The target is a bacterial DUF1905 domain-containing protein.

Target sequence: MTALGGGGRPKVVVTVNGFEWRGSIAKMGGAYWLGVSAERRTAAGITAGETYDVDVVLDTAVREVEVPEDLAAALKAEPAAEEFWNSMSYSNKSWHALQITGAKTEETRARRIAKSVSMLREGKAR

Starting binder: QEYLFLPIEEPEESEDGMRGTVRVYTFEELERLAERESESFRRAERRFIREMEDEGEFPAFLRQ

Here is the predicted structure of the unmutated complex.
């Protein structure tokens, strides 16, 4: 198994020529292979015979963390915490959002938001 | 369907993914590669395409 995923065909977000898409890569014959559909080649302006840089990132289905509106407001109120939030990895952002959205009461939710902002103010990811 | 499979050259793996380069082959180059590729490679390619279709891995939309 590779660092890129389980099952040998991880779901990924691929960036080539400034275009992002969700796809998959495959390991075959000791090399990684990228599949590019005709639609993507046309949309990205990819030219045959050329070489492109490629970035491949694991697609965790919630790549852009949906920030709860009340958490977003709390971060806006504390610039140091917001700055640290913006620097955090997807995994760490997701952990905080899930803790907050998983709260069953408004009181618990508010407490978790306050805790998250306090941690971020101190530069603690989790 | 109409996929080009491109090897990622000089891959540099990390916890979250990899970086590298791809050369986009011309149609003529692909035909030459297909003529010389082993049956095992072609079988793996067909399996990979089928699995992508089954998992709904078409397409990610471009952000500009």
């Amino acid at each position: 198994m590779t660092a890129l995923g389980g099952g040998g065909r991880p779901k990924v977000v691929v960036t080539v020529n400034g275009f992002e898409w969700r796809g998959s890569i495959a390991k075959m014959g000791g090399a990684y292979w990228l599949g590019v559909s005709a639609e993507r080649r046309t949309a990205a302006g990819i030219t045959a015979g050329e070489t492109y840089d490629v970035d491949v990132v694991l697609d965790t289905a919630v790549r852009e963390v949906e920030v709860p509106e009340d958490l977003a407001a709390a971060l806006k109120a504390e610039p140091a915490a917001e700055e640290f939030w913006n620097s955090m990895s997807y995994s760490n952002k997701s952990w905080h959002a899930l803790q907050i959205t998983g709260a069953k009461t408004e009181e618990t939710r508010a407490r978790r938001i306050a805790k998250s902002v306090s941690m971020l103010r101190e530069g603690k990811a989790r | 369907q109409e996929y080009l499979f491109l090897p990622i050259e000089e891959p540099e793996e990390s916890e979250d993914g990899m970086r590298g380069t791809v050369r986009v082959y011309t149609f003529e180059e692909l035909e030459r590669l297909a003529e010389r590729e082993s049956e095992s490679f072609r079988r793996a390619e067909r399996r990979f395409i089928r699995e992508m279709e089954d998992e709904g891995e078409f397409p990610a939309f471009l952000r500009q």

All structures and outcomes here come from computed predictions, not from measurement.

Does E2K+L6I+E45Y reduce how well the binder holds onto the target? No, the predicted hold is about the same, so the starting design remains the parent, the best so far. Binder positions 2 and 6 keep their backbone hydrogen bonds to target Ala38 and Leu34. The new Ile6 also packs against target Val36, and Tyr45 against target Met28, but lost contacts with target Tyr52 and Ala48 may offset these gains.

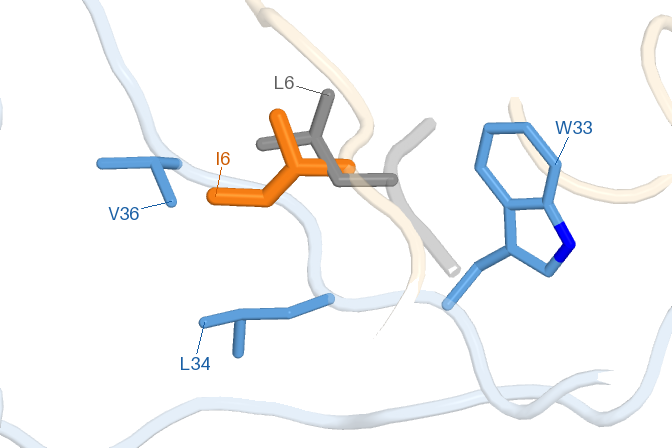
L6I near target Trp33, Leu34 and Val36, with the old binder laid onto the new pose, the old side chain gray, the new one orange and target residues blue. The close-ups each come from a single predicted structure, whose polar contacts are dashed; the discussion ignores those that don't recur across predictions.

How would you characterise the effect of V24A+E57R on binding? Neutral: predicted binding hardly changes, and the parent stays. The pose shifts, and binder position 57 leaves target Lys11. Binder Ala24 gives up valine's packing against target Ile46, Thr47, Ala48 and Tyr52 but keeps its backbone hydrogen bonds to target Gly49 and Glu50, suggesting that the backbone matters most here.

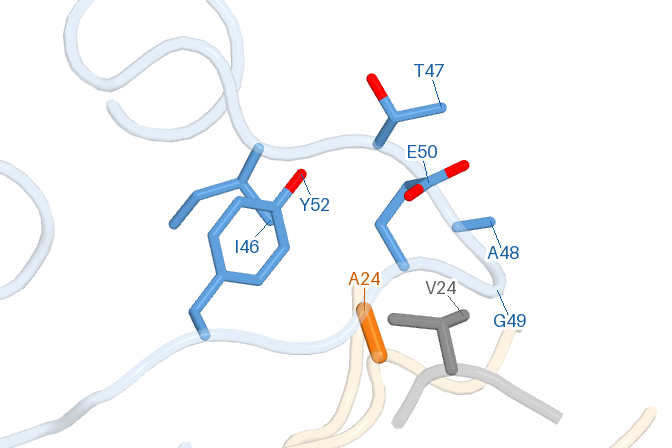
V24A beside target Ile46 through Glu50 and Tyr52.

Is this binder improved by E37R? It appears so in the prediction, and this design becomes the parent. Binder Glu37 has no lasting contact with the target, whereas arginine grazes target Trp33. A positive side chain can interact favourably with an aromatic ring, but so faint a touch does not really explain the gain.

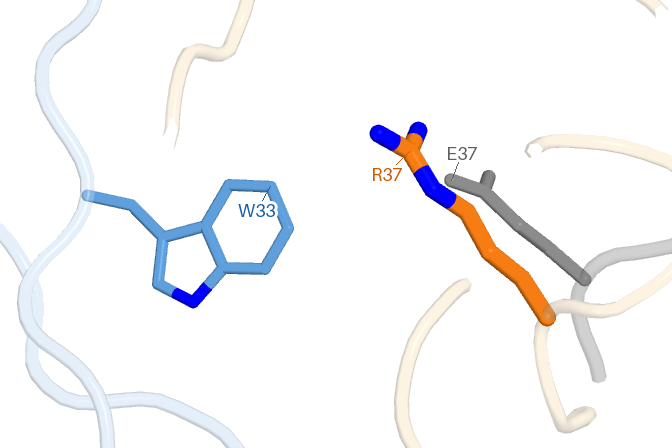
E37R beside target Trp33.

Assuming the Y3M variant were built, would it beat the parent? Probably not; it is predicted to fall short. Binder Tyr3 lies against target Gly35 and Ser37, and methionine keeps those contacts while adding target Val36. Binder Phe5, however, loses target Met28. A flat ring may suit this stretch better than a flexible chain, though the contacts leave the cause unclear.

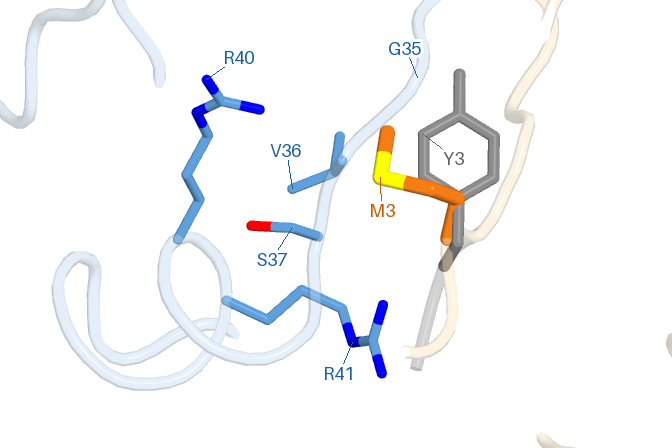
Y3M near target Gly35, Val36, Ser37, Arg40 and Arg41.

Is the P7M+D16N+M18I variant better, worse or the same as the parent? Better, as modelled, and all these replacements carry forward. Binder Met7 adds target Ala31 to the Trp33 contact that proline made. Binder Asn16 and Ile18 retain backbone hydrogen bonds to target Leu58 and Val56, although Ile18 packs less widely than methionine did. Removing a proline from a strand plausibly helps, but no replacement can be credited alone.

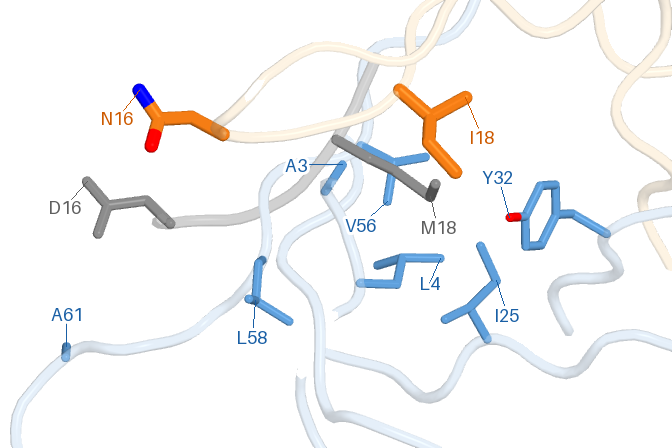
M18I and D16N near target Leu4, Tyr32, Val56, Leu58 and Ala61.

Does F48G+E57R weaken the binder's hold? Yes, the predicted hold is greatly reduced, and the parent stands. Binder Phe48 covers target Ala26, Met28, Trp33 and Leu34, while glycine covers nothing and tends to destabilise helices. The pose shifts, with binder Phe58 moving onto part of that patch and Arg57 just brushing target Arg9. Since E57R appeared in a neutral design earlier, losing the ring is the likelier cause.

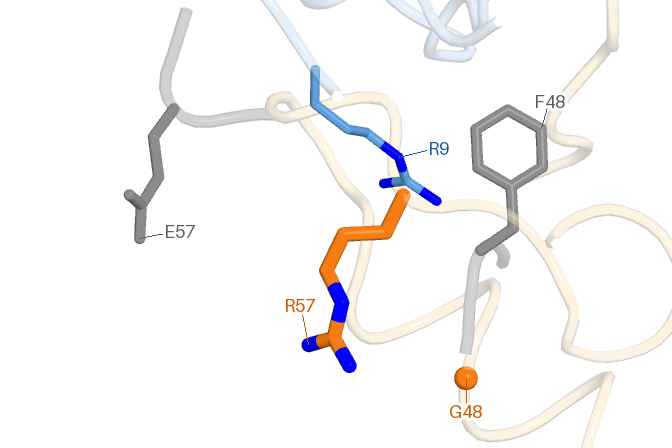
F48G and E57R with target Arg9, the old binder laid onto the new pose.

What effect does F5L+E45P have on binding? A very unfavourable one: predicted binding suffers badly, and the design is dropped. Binder Leu5 still meets target Trp33, and position 45 moves from the edge of target Met28 onto Trp33, while binder Tyr25 and Leu33 lose that tryptophan. Proline may distort the binder's second helix, or leucine may be a poor substitute for the ring; this design cannot separate the two.

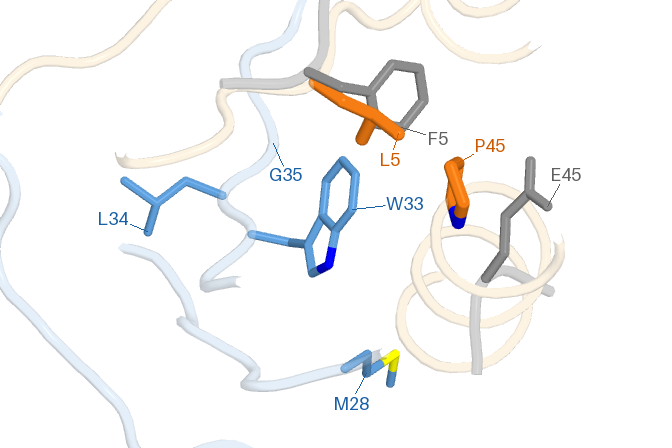
F5L and E45P near target Met28, Trp33, Leu34 and Gly35.

Do the replacements M52N+E55R+F61W improve the binder? It appears not; predicted binding worsens, so the parent is kept. Binder Asn52 loses methionine's packing on target Gly35. Binder Glu55 had a salt bridge to target Lys11 and a hydrogen bond to target Ser24, whereas arginine rests on target Gly23 and brings positive charge near that lysine. Either change could contribute. Binder position 61 stays off the target.

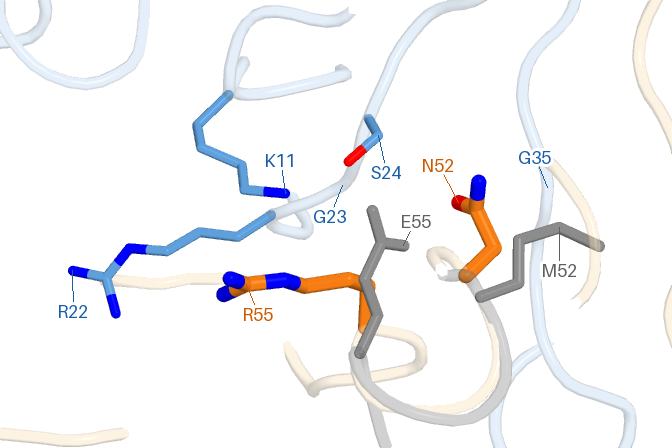
E55R and M52N near target Lys11, Gly23, Ser24 and Gly35, the old binder laid onto the new pose.

If the V22A variant were built, would it outdo the parent? Probably not; they are predicted to be even, and the parent stays. Binder Ala22 stops packing against target Tyr52 but keeps the backbone hydrogen bond to it and still touches target Val54. Side-chain bulk seems dispensable here.

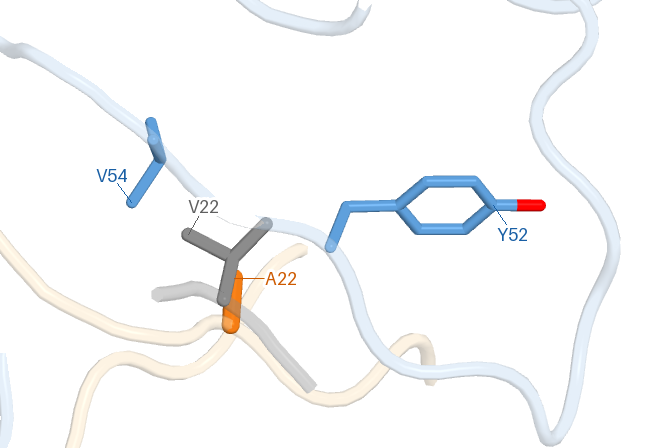
V22A beside target Tyr52 and Val54.

Can you tell me how the M7L+I8A+L62I variant compares with the parent? It is predicted to be far worse and is set aside. Binder Leu7 meets target Ala31 and Trp33 as methionine did, and position 62 stays clear of the target. Binder Ala8 keeps its backbone hydrogen bond to target Tyr32 but no longer packs against it. Shrinking this hydrophobic side chain may leave a gap, though its effect is not isolated.

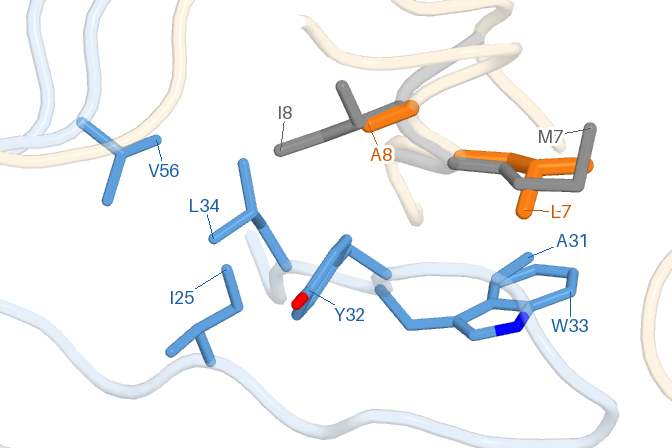
I8A and M7L near target Ile25, Ala31, Tyr32, Trp33, Leu34 and Val56.

Does I8R+P11Q+E51R loosen the hold on the target? Yes, the predicted hold is far weaker, with no reliable placement of the binder, so the parent remains. In the parent, binder Ile8 and Pro11 rest against target Tyr32, and binder Glu51 forms a salt bridge with target Arg9. Charge in a hydrophobic spot and one arginine facing another are plausible problems, but the new contacts are unknown.

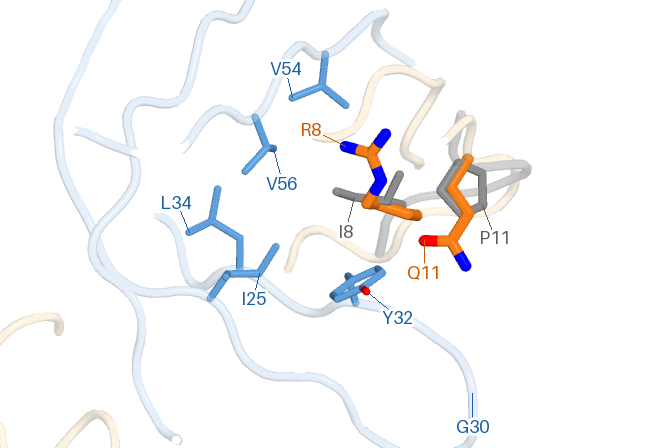
I8R and P11Q near target Ile25, Tyr32, Leu34, Val54 and Val56.

How would you describe the effect of F5R+I18V+E45Q? Strongly unfavourable: the model finds no convincing bound arrangement, and nothing carries forward. In the parent, binder Phe5 packs on target Trp33, Ile18 on target Tyr32, and Glu45 skims target Met28. Both designs that replace Phe5 fare badly, hinting that its ring matters, but both also alter binder position 45.

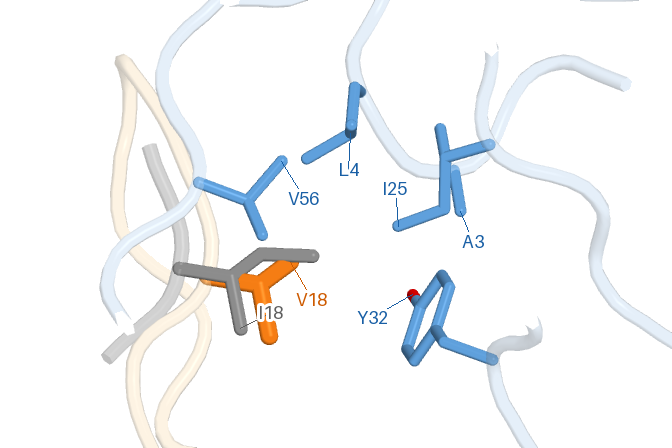
I18V near target Ala3, Leu4, Ile25, Tyr32 and Val56.

Is the binder improved by M7F+E51H? It appears not; predicted binding falls sharply, leaving the parent in place. Binder Phe7 touches the same target residues as methionine, Ala31 and Trp33. Binder His51 still packs against target Arg9, but a hydrogen bond takes the place of the salt bridge. The lost charge pairing or a poorly fitting ring could be responsible.

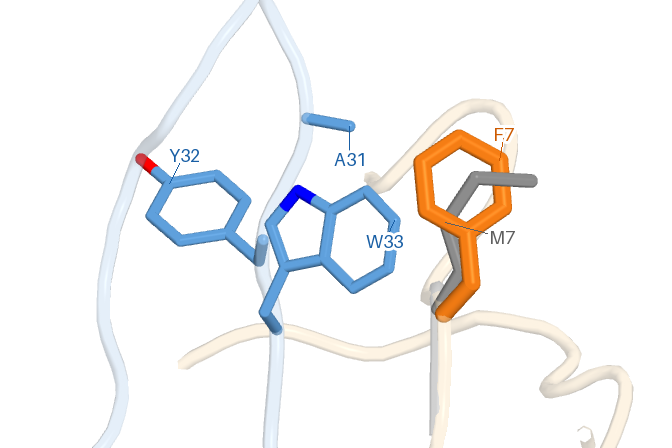
M7F beside target Ala31, Tyr32 and Trp33.

Assuming the E2P+V22A+E55R variant were built, would it beat the parent? Most likely, yes, according to the prediction, and it becomes the new parent. Binder Pro2 gives up a backbone hydrogen bond to target Ala38 and a salt bridge to target Arg41, while Ala22 retains only its backbone bond to target Tyr52. Binder Arg55 now packs along target Lys11 and hydrogen-bonds to target Ser24 and the Arg9 backbone. V22A alone was neutral, so the other replacements may matter more. Arginine at 55 is evidently acceptable in this setting, and the binder can also spare Ile8's packing on target Tyr32, which disappears.

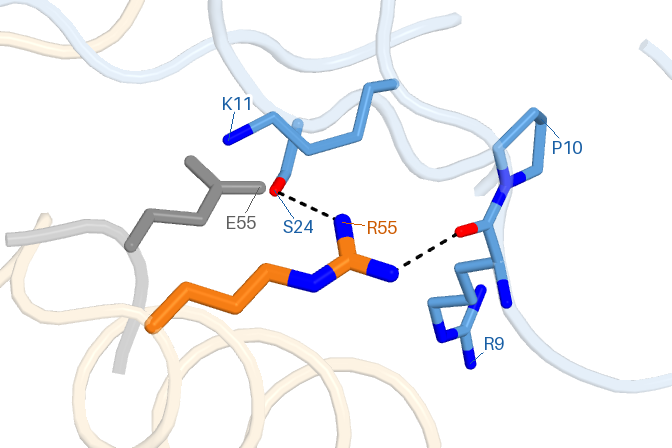
E55R near target Arg9, Pro10, Lys11 and Ser24, the old binder laid onto the new pose.

Is the F41M variant better, worse or the same as the parent? Far worse in the prediction, so phenylalanine stays. Binder Phe41 covers target Met28 and Gly29, but methionine reaches only Gly29. Binder Phe48 also loses target Ser24 and Ile25, and Arg55 its bond to the target Arg9 backbone. This lone replacement suggests that the ring helps seat the whole helix.

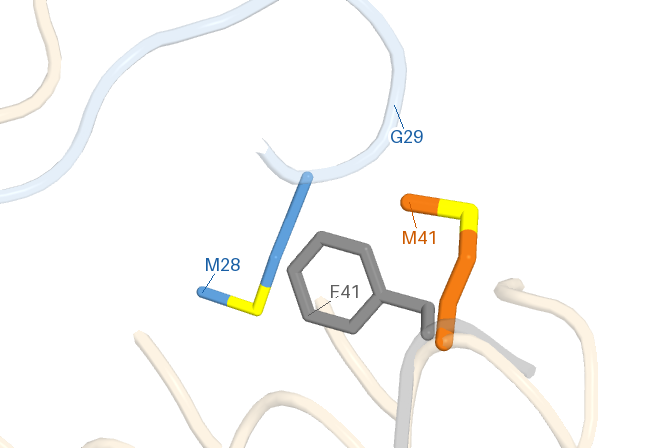
F41M beside target Met28 and Gly29.

Does V24A+D54R reduce how well the binder holds on? No, the predicted hold becomes firmer, and both replacements are kept. Binder Ala24 again sheds valine's packing while keeping its backbone bonds to target Gly49 and Glu50. Binder Leu4 gains contact with target Ala48, perhaps using the freed space. Binder position 54 has no stable target contact before or after, so the contacts only partly explain the gain.

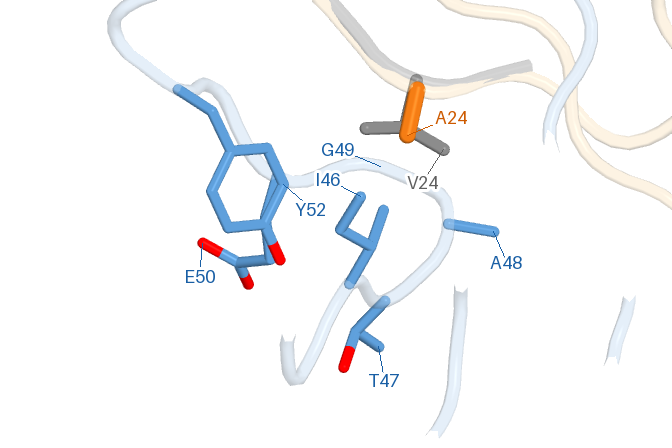
V24A beside target Ile46, Thr47, Ala48, Gly49, Glu50 and Tyr52.

This last design is the overall best, predicted to bind far better than the start, with a confidently modelled interface. It carries E2P+P7M+D16N+M18I+V22A+V24A+E37R+D54R+E55R.

Final binder: QPYLFLMIEEPEESENGIRGTARAYTFEELERLAERRSESFRRAERRFIREMERRGEFPAFLRQ

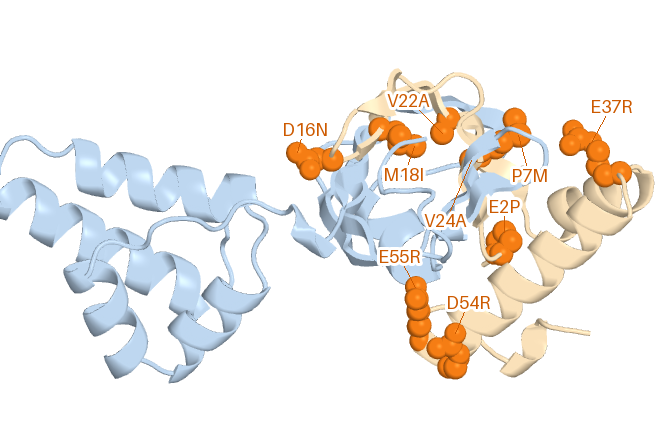
The final complex, with the target pale blue, the binder pale orange and side chains that differ from the start as orange spheres.

What does this target want from a binder? The predictions favour backbone pairing along two stretches: binder positions 4, 6 and 8 with target Val36, Leu34 and Tyr32, and binder positions 16 to 24 with target Leu58 back to Gly49. Alanine suffices at binder positions 22 and 24.

They also favour aromatic binder side chains: Phe41 and Phe48 around target Met28, Tyr3 over target Gly35 to Ser37, and probably Phe5 against target Trp33. With less certainty, they favour hydrophobic Met7 and Ile8 on the binder's first strand, and binder Glu51 and Arg55 near target Arg9 and Lys11. They argue against removing those rings and, from combined replacements only, against shrinking or charging binder position 8, losing the acid at 51, or putting proline or glycine into the contacting helix.